Side-chain changes in a minibinder against an excisionase-family protein

The target was a bacterial DNA binding domain-containing protein of the excisionase family.

Target sequence: MEQYTVEQAAAVLGLHVKTVRNYVRDGRLPAVRVGKRYRIAKDDLAALAGMPPDEAIAPRRAEVSCIVQVDGLSRPELDRVSTMVLGALSGRPSGLRVEFVYDEERAHLKIIVLGGLEESAQVLRVIDALVKE

Starting binder sequence: DRPIDNIKELIEFAIEILDELVKIIGDKEVARRFERLKEEFKKAKTLKEVQKVFDEMEALIKEAMKIEKELKARVQ

Predicted structure:
Amino acid sequence: MEQYTVEQAAAVLGLHVKTVRNYVRDGRLPAVRVGKRYRIAKDDLAALAGMPPDEAIAPRRAEVSCIVQVDGLSRPELDRVSTMVLGALSGRPSGLRVEFVYDEERAHLKIIVLGGLEESAQVLRVIDALVKE
Amino acid sequence: DRPIDNIKELIEFAIEILDELVKIIGDKEVARRFERLKEEFKKAKTLKEVQKVFDEMEALIKEAMKIEKELKARVQ
């Protein structure tokens, strides 16, 4: 979105719409009137927020750092786990980092999962289904 | 829960994975095998049949991931 309405700008800034209107009226937030509505440039909104334009909208974020240890896996079972987990991450942008640490002598697998909450939960559900087998 | 239900859950994950991979790789043979395996899943009733479908879907995921890796290497 290259331009914002006053309502959208208020949502981005976490302010009441009336407050944003006052900023526009007072000249603190540059805006152009197009018909009956104001249009606020992305860069001007970001400048007011003190953030780069791509980060002017900052939704709540939750991050996961977890280690799943699975014991007693044979080599084929390890291969299956890695295939299903890595497959689940394939083909789409993901901030999720997954690392496998395998102790072959003891058949211990550690799966290190770092990233977003929703993506991590999906990986955990796949692991759960595999280990219930 | 029953072993069949667990394997069916794994097949549902495999279908989600393959849905994405098939779009990315554009390989017609992989897509054909995927559609066939989905039909086999609908018909599968025994533990043996369901396990066979999953084993074949796992193998197909491995093949699709190999193709995806090769495509990424050519782009980079």

All structures and outcomes described here were computed, by predicting each complex and assessing its interface, and none was measured.

The first mutant carried E68S, in helix 3 of the binder, where the glutamate only grazed the target's loop residues S90 and G91. The change was predicted to hurt binding, and the starting design remained the reference. The mutant could not be placed reliably on the target. Serine may have been too short to reach the loop, although so faint an original contact explained little.

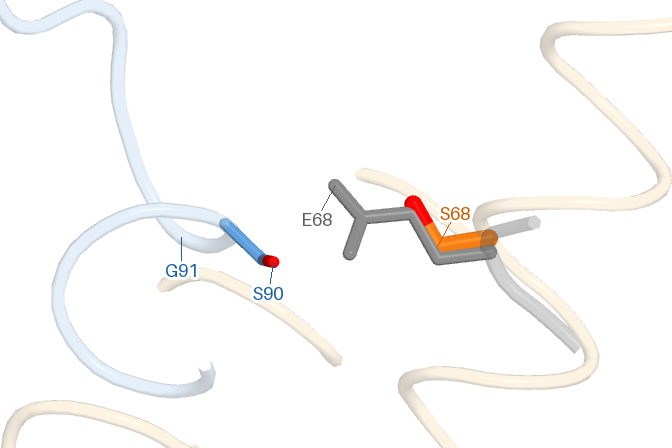
E68S beside target S90 and G91, with the old side chain in gray, the new one in orange and the target's residues in blue. Only one of the repeated predictions is pictured each time, with dashes for its possible hydrogen bonds; the text follows the consensus of the predictions, so the two can differ.

F54D put an aspartate in place of a helix 3 phenylalanine that lay against target R80 and M84. It greatly weakened predicted binding and was not kept. No dependable arrangement of the complex emerged. An acid might in principle pair with the arginine, but that possibility apparently could not make up for losing a broad nonpolar ring.

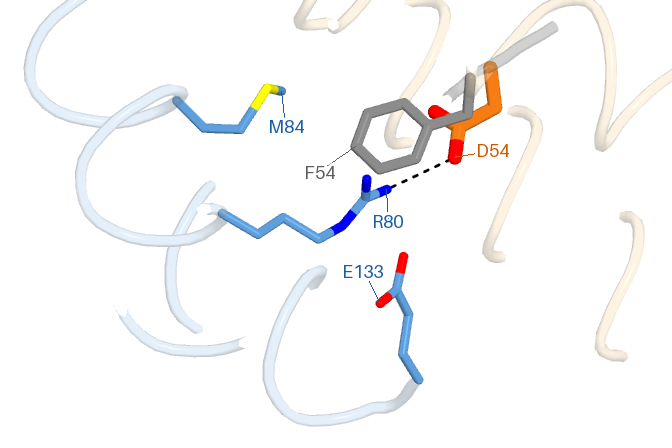
F54D with target R80, M84 and E133.

F54W enlarged the same ring, the one resting on target R80 and M84, to an indole. The computed verdict was a large loss, and the binder's position became uncertain. Aromatic character alone was evidently insufficient, and the site may have had no room for a double ring.

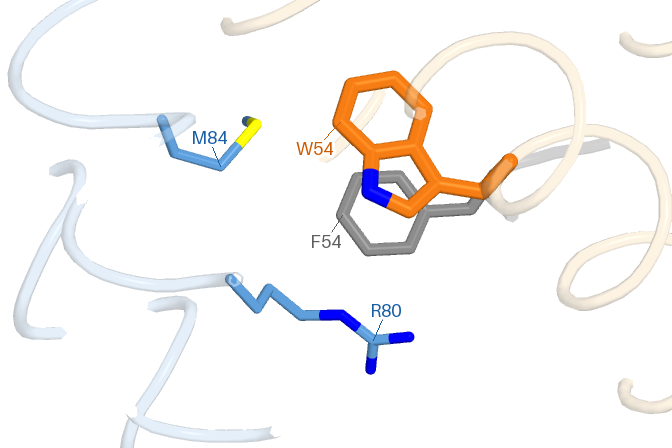
F54W laid onto the reference pose, with target R80 and M84.

V50F introduced a phenylalanine about one turn earlier in helix 3, where the valine had no consistent contact with the target. Against the reference, V50F was predicted to make a better binder, and this mutant became the new reference. The phenylalanine made no lasting target contact either, so the contacts did not explain the gain. An indirect effect on the packing of the binder's own helices was one possibility.

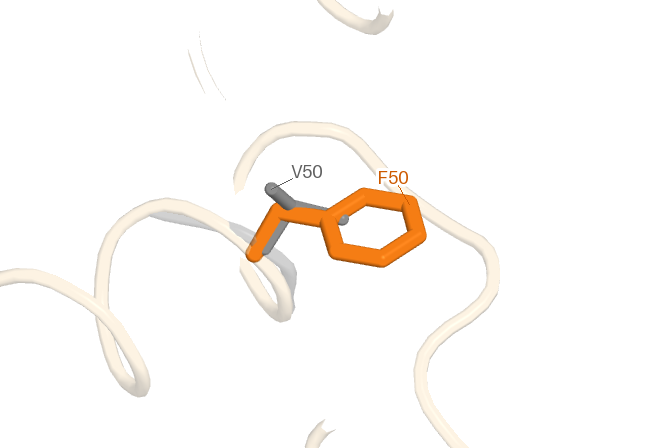
V50F, with no target residue near enough to be drawn.

F54Y added a hydroxyl to the binder ring that leaned on target R80 and M84. When it was tried, modelled binding dropped steeply below that of the V50F reference. The prediction settled on no trustworthy complex. Since tyrosine otherwise matches phenylalanine, the likely cost was crowding at the tip of the ring, or burial of a polar group without a partner.

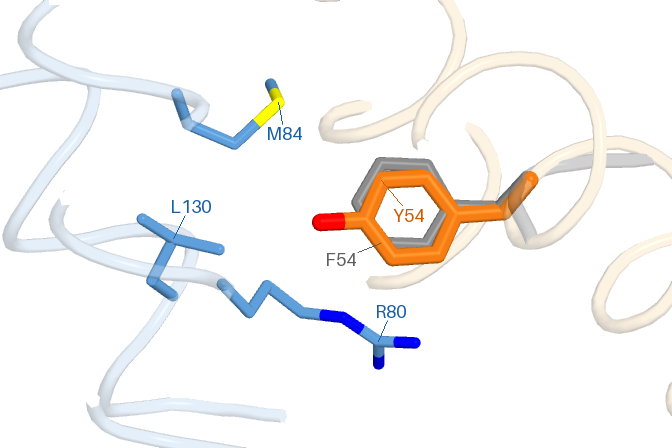
F54Y superposed on the reference pose, with target R80, M84 and L130.

M65R replaced a methionine farther along helix 3 that packed against target L86 and G87. In this mutant, predicted recognition of the target was far poorer, and methionine was retained. The arginine still touched L86 but no longer G87. Both side chains are long and flexible, so the trouble probably lay in bringing a charged group to a patch better suited to a nonpolar one.

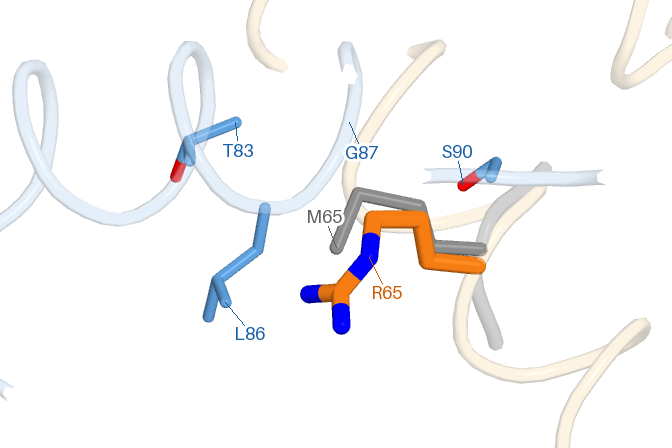
M65R with target T83, L86, G87 and S90.

I17T placed a smaller, polar residue in helix 1, where the isoleucine covered target M84, G87 and A88. The change was about neutral for predicted binding and was not adopted. Threonine touched only G87, while binder L10 gained contact with target E133 and binder I61 with target M84. Packing elsewhere may thus have offset what this position gave up.

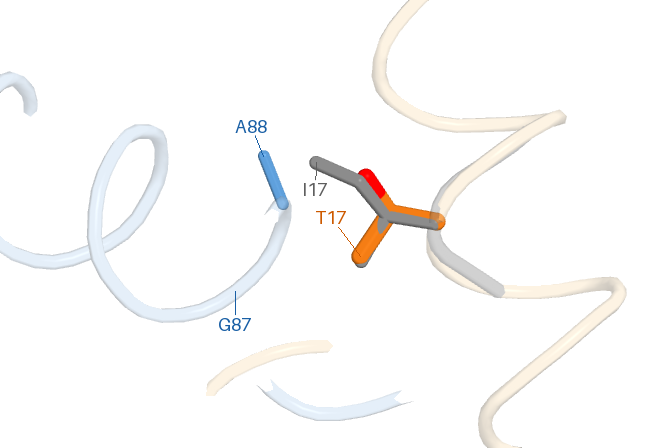
I17T with target G87 and A88, the reference binder laid onto the mutant's pose.

A14I enlarged a helix 1 alanine that just brushed target M84. It sharply weakened binding in the model, and the alanine stayed. No reliable binding geometry was found. A light contact need not mean spare room, and the branched side chain may have kept the binder's helix from approaching the target closely.

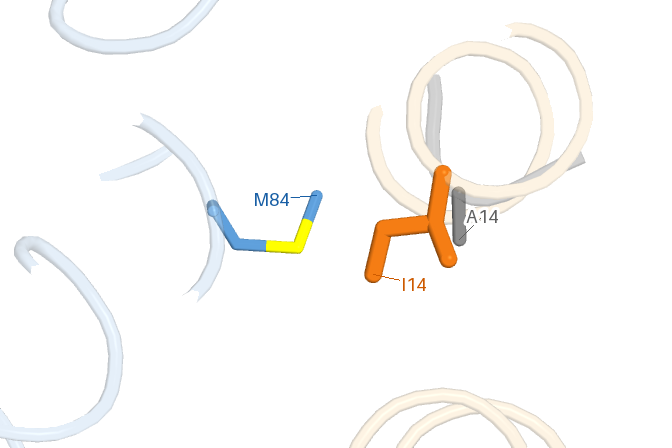
A14I laid onto the reference pose, next to target M84.

F13W altered the neighbouring helix 1 residue, whose ring lay across target R125, V126 and A129. The predicted verdict was a loss, leaving the reference in place. Tryptophan kept R125 and V126 and exchanged A129 for target Q122, while binder L21 picked up target G91 and binder E58 target T83. The added contacts brought no net benefit, perhaps because the larger ring seated the binder less comfortably.

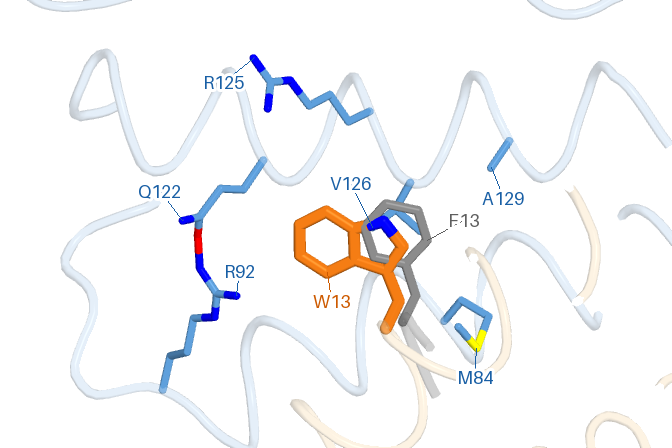
F13W among target residues including Q122, R125, V126 and A129.

Q51R put a long cationic side chain in helix 3, at a glutamine with no regular partner on the target. Relative to the reference, Q51R was predicted to give a better binder, and it was carried forward with V50F. The arginine formed a salt bridge with target E133. Binder N6, L10 and E20 also gained packing against target A129, E133 and R92, respectively. The new charge pair was the likeliest source of the gain, possibly helped by closer seating of helix 1.

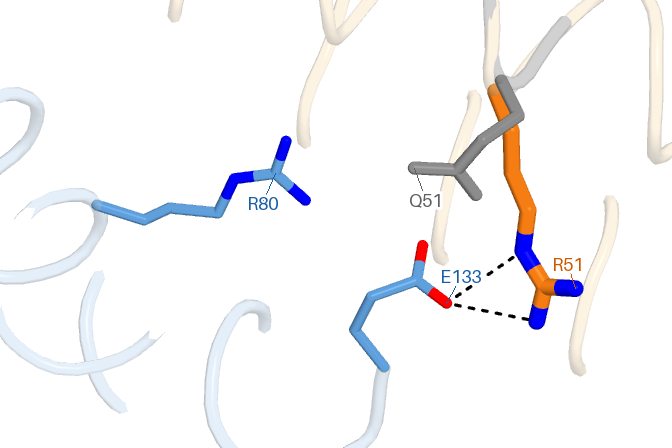
Q51R with target R80 and E133.

F13I exchanged the binder ring, now resting on target R125 and V126, for a branched aliphatic group. Modelled binding held roughly steady, and the change was left out. Isoleucine packed against target M84 and V126. Binder E9 gained contact with target A129, whereas binder N6 lost its packing and backbone hydrogen bond there, and binder E16 lost a hydrogen bond to target Q122. The position seemed to accept a smaller hydrophobic residue more readily than a larger one.

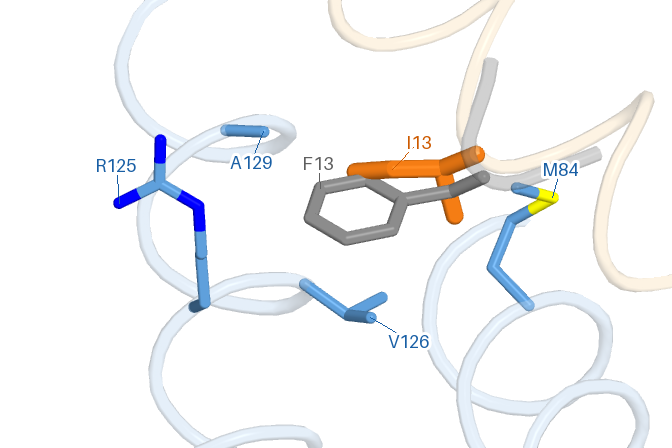
F13I with target M84, R125, V126 and A129.

F54L substituted leucine for the helix 3 ring that covered target R80 and M84. In the F54L mutant, computed recognition of the target was much poorer, so phenylalanine stayed. Leucine held R80 but lost M84, which binder A14 now touched. The salt bridge from binder R51 to target E133 disappeared, as did the hydrogen bond and packing of binder N6 with target A129. Together with the aspartate, tryptophan and tyrosine results, this suggested a site that required the size, flatness and nonpolar edge of phenylalanine all at once.

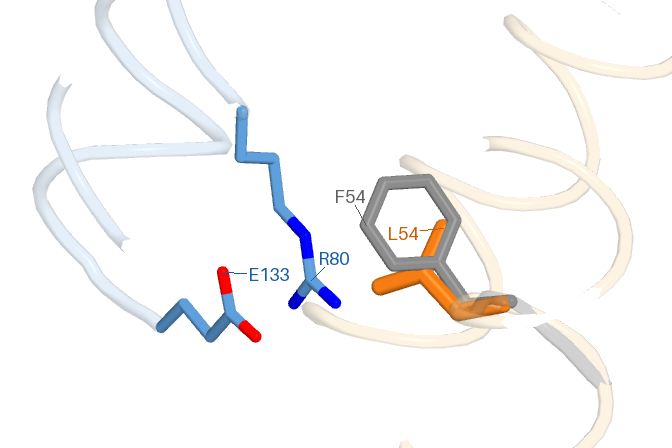
F54L with target R80 and E133, the reference binder laid onto the mutant's pose.

D55Q removed the charge from a helix 3 aspartate that formed a salt bridge with target R80. The change was essentially neutral for predicted binding, and the reference stood. Glutamine made only glancing contact with R80. The bridge may have been dispensable because binder E58 also paired with that arginine.

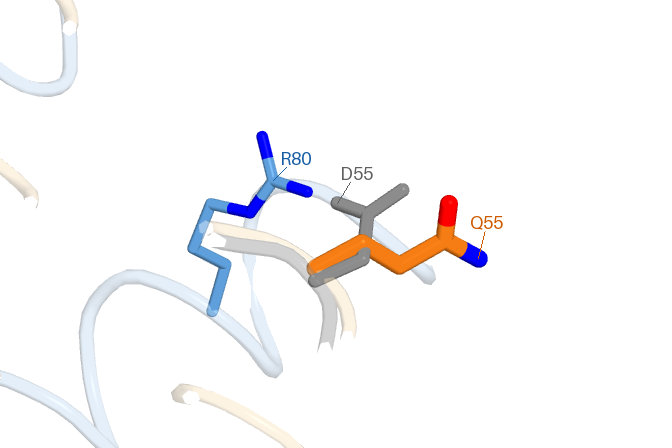
D55Q beside target R80.

E20R reversed the charge of a helix 1 glutamate that packed against target G91 and R92 and formed a salt bridge with the latter. It improved predicted binding and joined V50F and Q51R in the reference. The arginine hydrogen-bonded to the backbone of target G87, A88 and S90, and still packed against R92 despite their like charges. Binder M65 gained target T83 and lost G87, and binder I17 lost target M84. Carbonyl oxygens at the end of a helix often lack hydrogen-bond partners, and supplying them probably outweighed both the lost bridge and the repulsion.

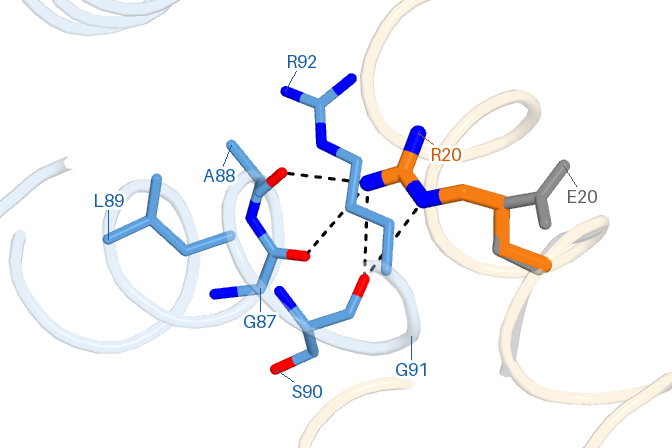
E20R with the target segment from G87 to R92.

D55A cut the binder aspartate paired with target R80 back to a methyl group. The computed verdict against the updated reference was neutral, and the change was not retained. Alanine scarcely reached R80. As with glutamine, the result implied that this salt bridge contributed little overall.

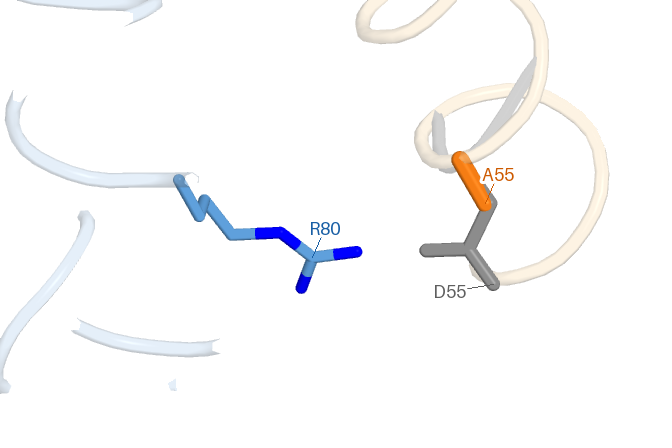
D55A with target R80, the reference binder superposed on the mutant's pose.

L10Y put a tyrosine early in helix 1, where leucine nestled against target A129, L130 and E133. Compared with the reference, L10Y was predicted to leave a far poorer binder and was set aside. How the mutant would sit on the target remained unresolved. The longer, rigid ring with its polar tip probably did not fit the space that leucine filled.

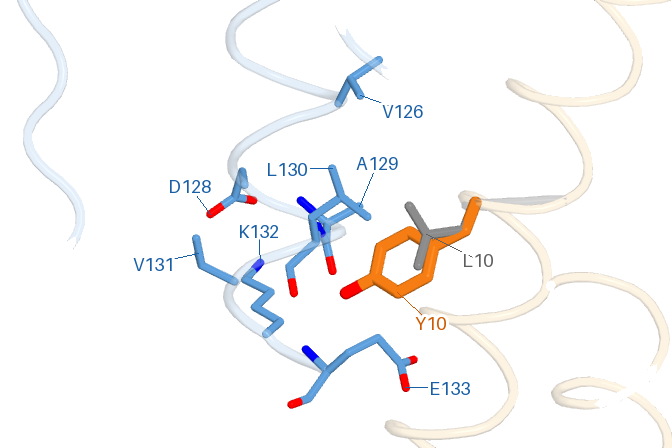
L10Y laid onto the reference pose, with target residues including A129, L130 and E133.

E16D shortened a helix 1 glutamate that lightly touched target Q122. With aspartate there, binding stayed about level in the model, and the reference was unchanged. The new residue formed a salt bridge with target R92, while binder M65 lost contact with target T83. The two effects may have cancelled, or the bridge may simply have been worth little.

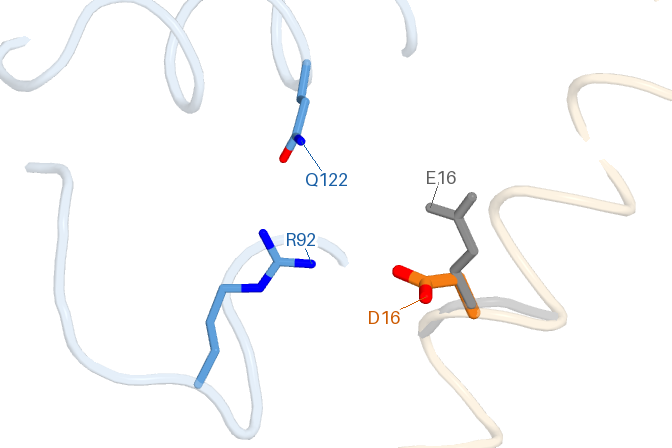
E16D with target R92 and Q122.

E16S replaced the same glutamate, at the fringe of target Q122, with a small uncharged residue. In this mutant, predicted recognition of the target was intact but no better, and glutamate was kept. Serine had no persistent target contact. Neither length nor negative charge appeared to matter much here.

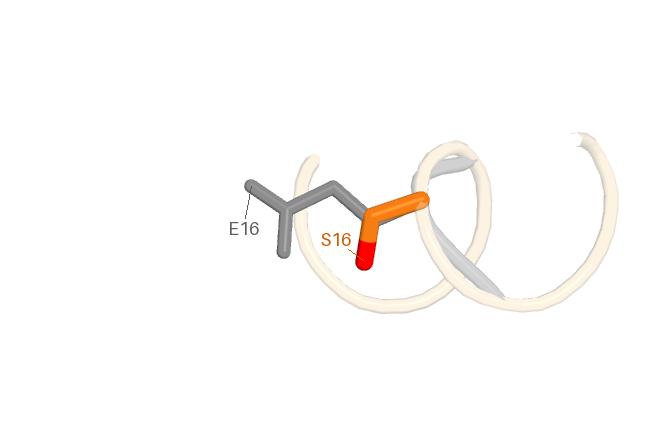
E16S with the reference binder laid onto the mutant's pose and no target residue close enough to be drawn.

I17A trimmed the helix 1 isoleucine that now lay on target G87 and A88. The change was close to neutral for expected binding and was not carried forward. Alanine kept only G87. Binder R20 gained packing with target G91 and binder I61 with target M84, while binder K62 lost its packing with target T83. As with threonine, surrounding residues seemed able to compensate for a smaller side chain.

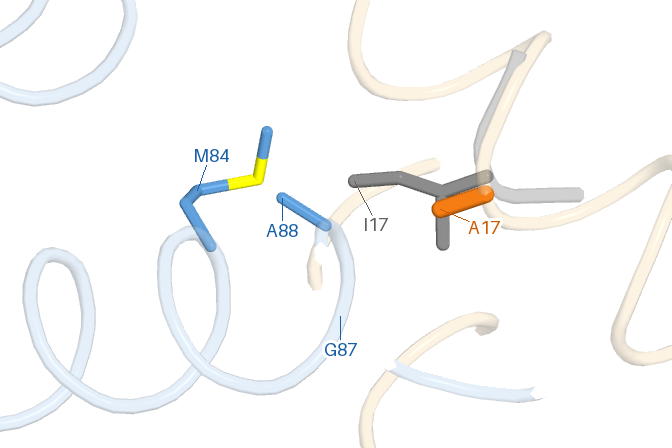
I17A with target M84, G87 and A88.

The best design overall was E20R+V50F+Q51R, which had a confidently modelled interface and was predicted to bind far better than the starting design.

Final binder sequence: DRPIDNIKELIEFAIEILDRLVKIIGDKEVARRFERLKEEFKKAKTLKEFRKVFDEMEALIKEAMKIEKELKARVQ

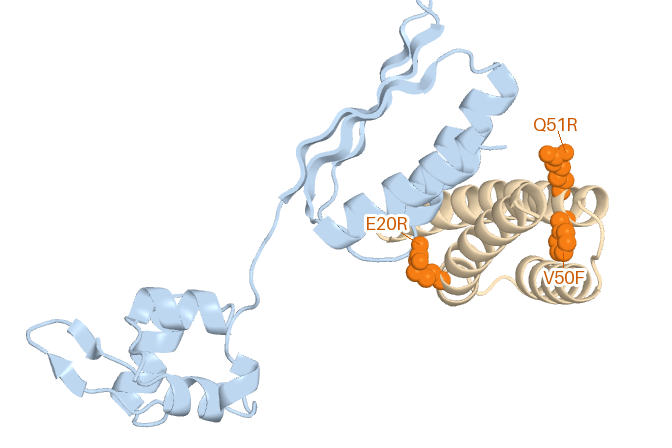
The whole final complex, with the target in pale blue, the binder in pale orange and the side chains of E20R+V50F+Q51R as orange spheres.

For this target, the predictions favored closely fitted nonpolar side chains on binder helices 1 and 3. Phenylalanine at 54, against target R80, M84 and L130, far outdid every replacement tried. Leucine at 10, against target A129, L130 and E133, methionine at 65, against target L86, and a small alanine at 14 also appeared important, although each was compared with only one alternative. Position 13 accepted phenylalanine or isoleucine against target V126.

Around that core, the predictions favored arginine at binder position 51 to pair with target E133, and arginine at 20 to hydrogen-bond to the target backbone where its helix gave way to a loop. They also preferred phenylalanine to valine at 50 and glutamate to serine at 68, for less evident reasons. Binder positions 16, 17 and 55 tolerated the changes tried, so a salt bridge gained or lost was not by itself a guide to the outcome. The changes to avoid, by these predictions, were replacing the phenylalanine at 54, adding bulk at 10, 13 or 14, and placing a positive charge at 65.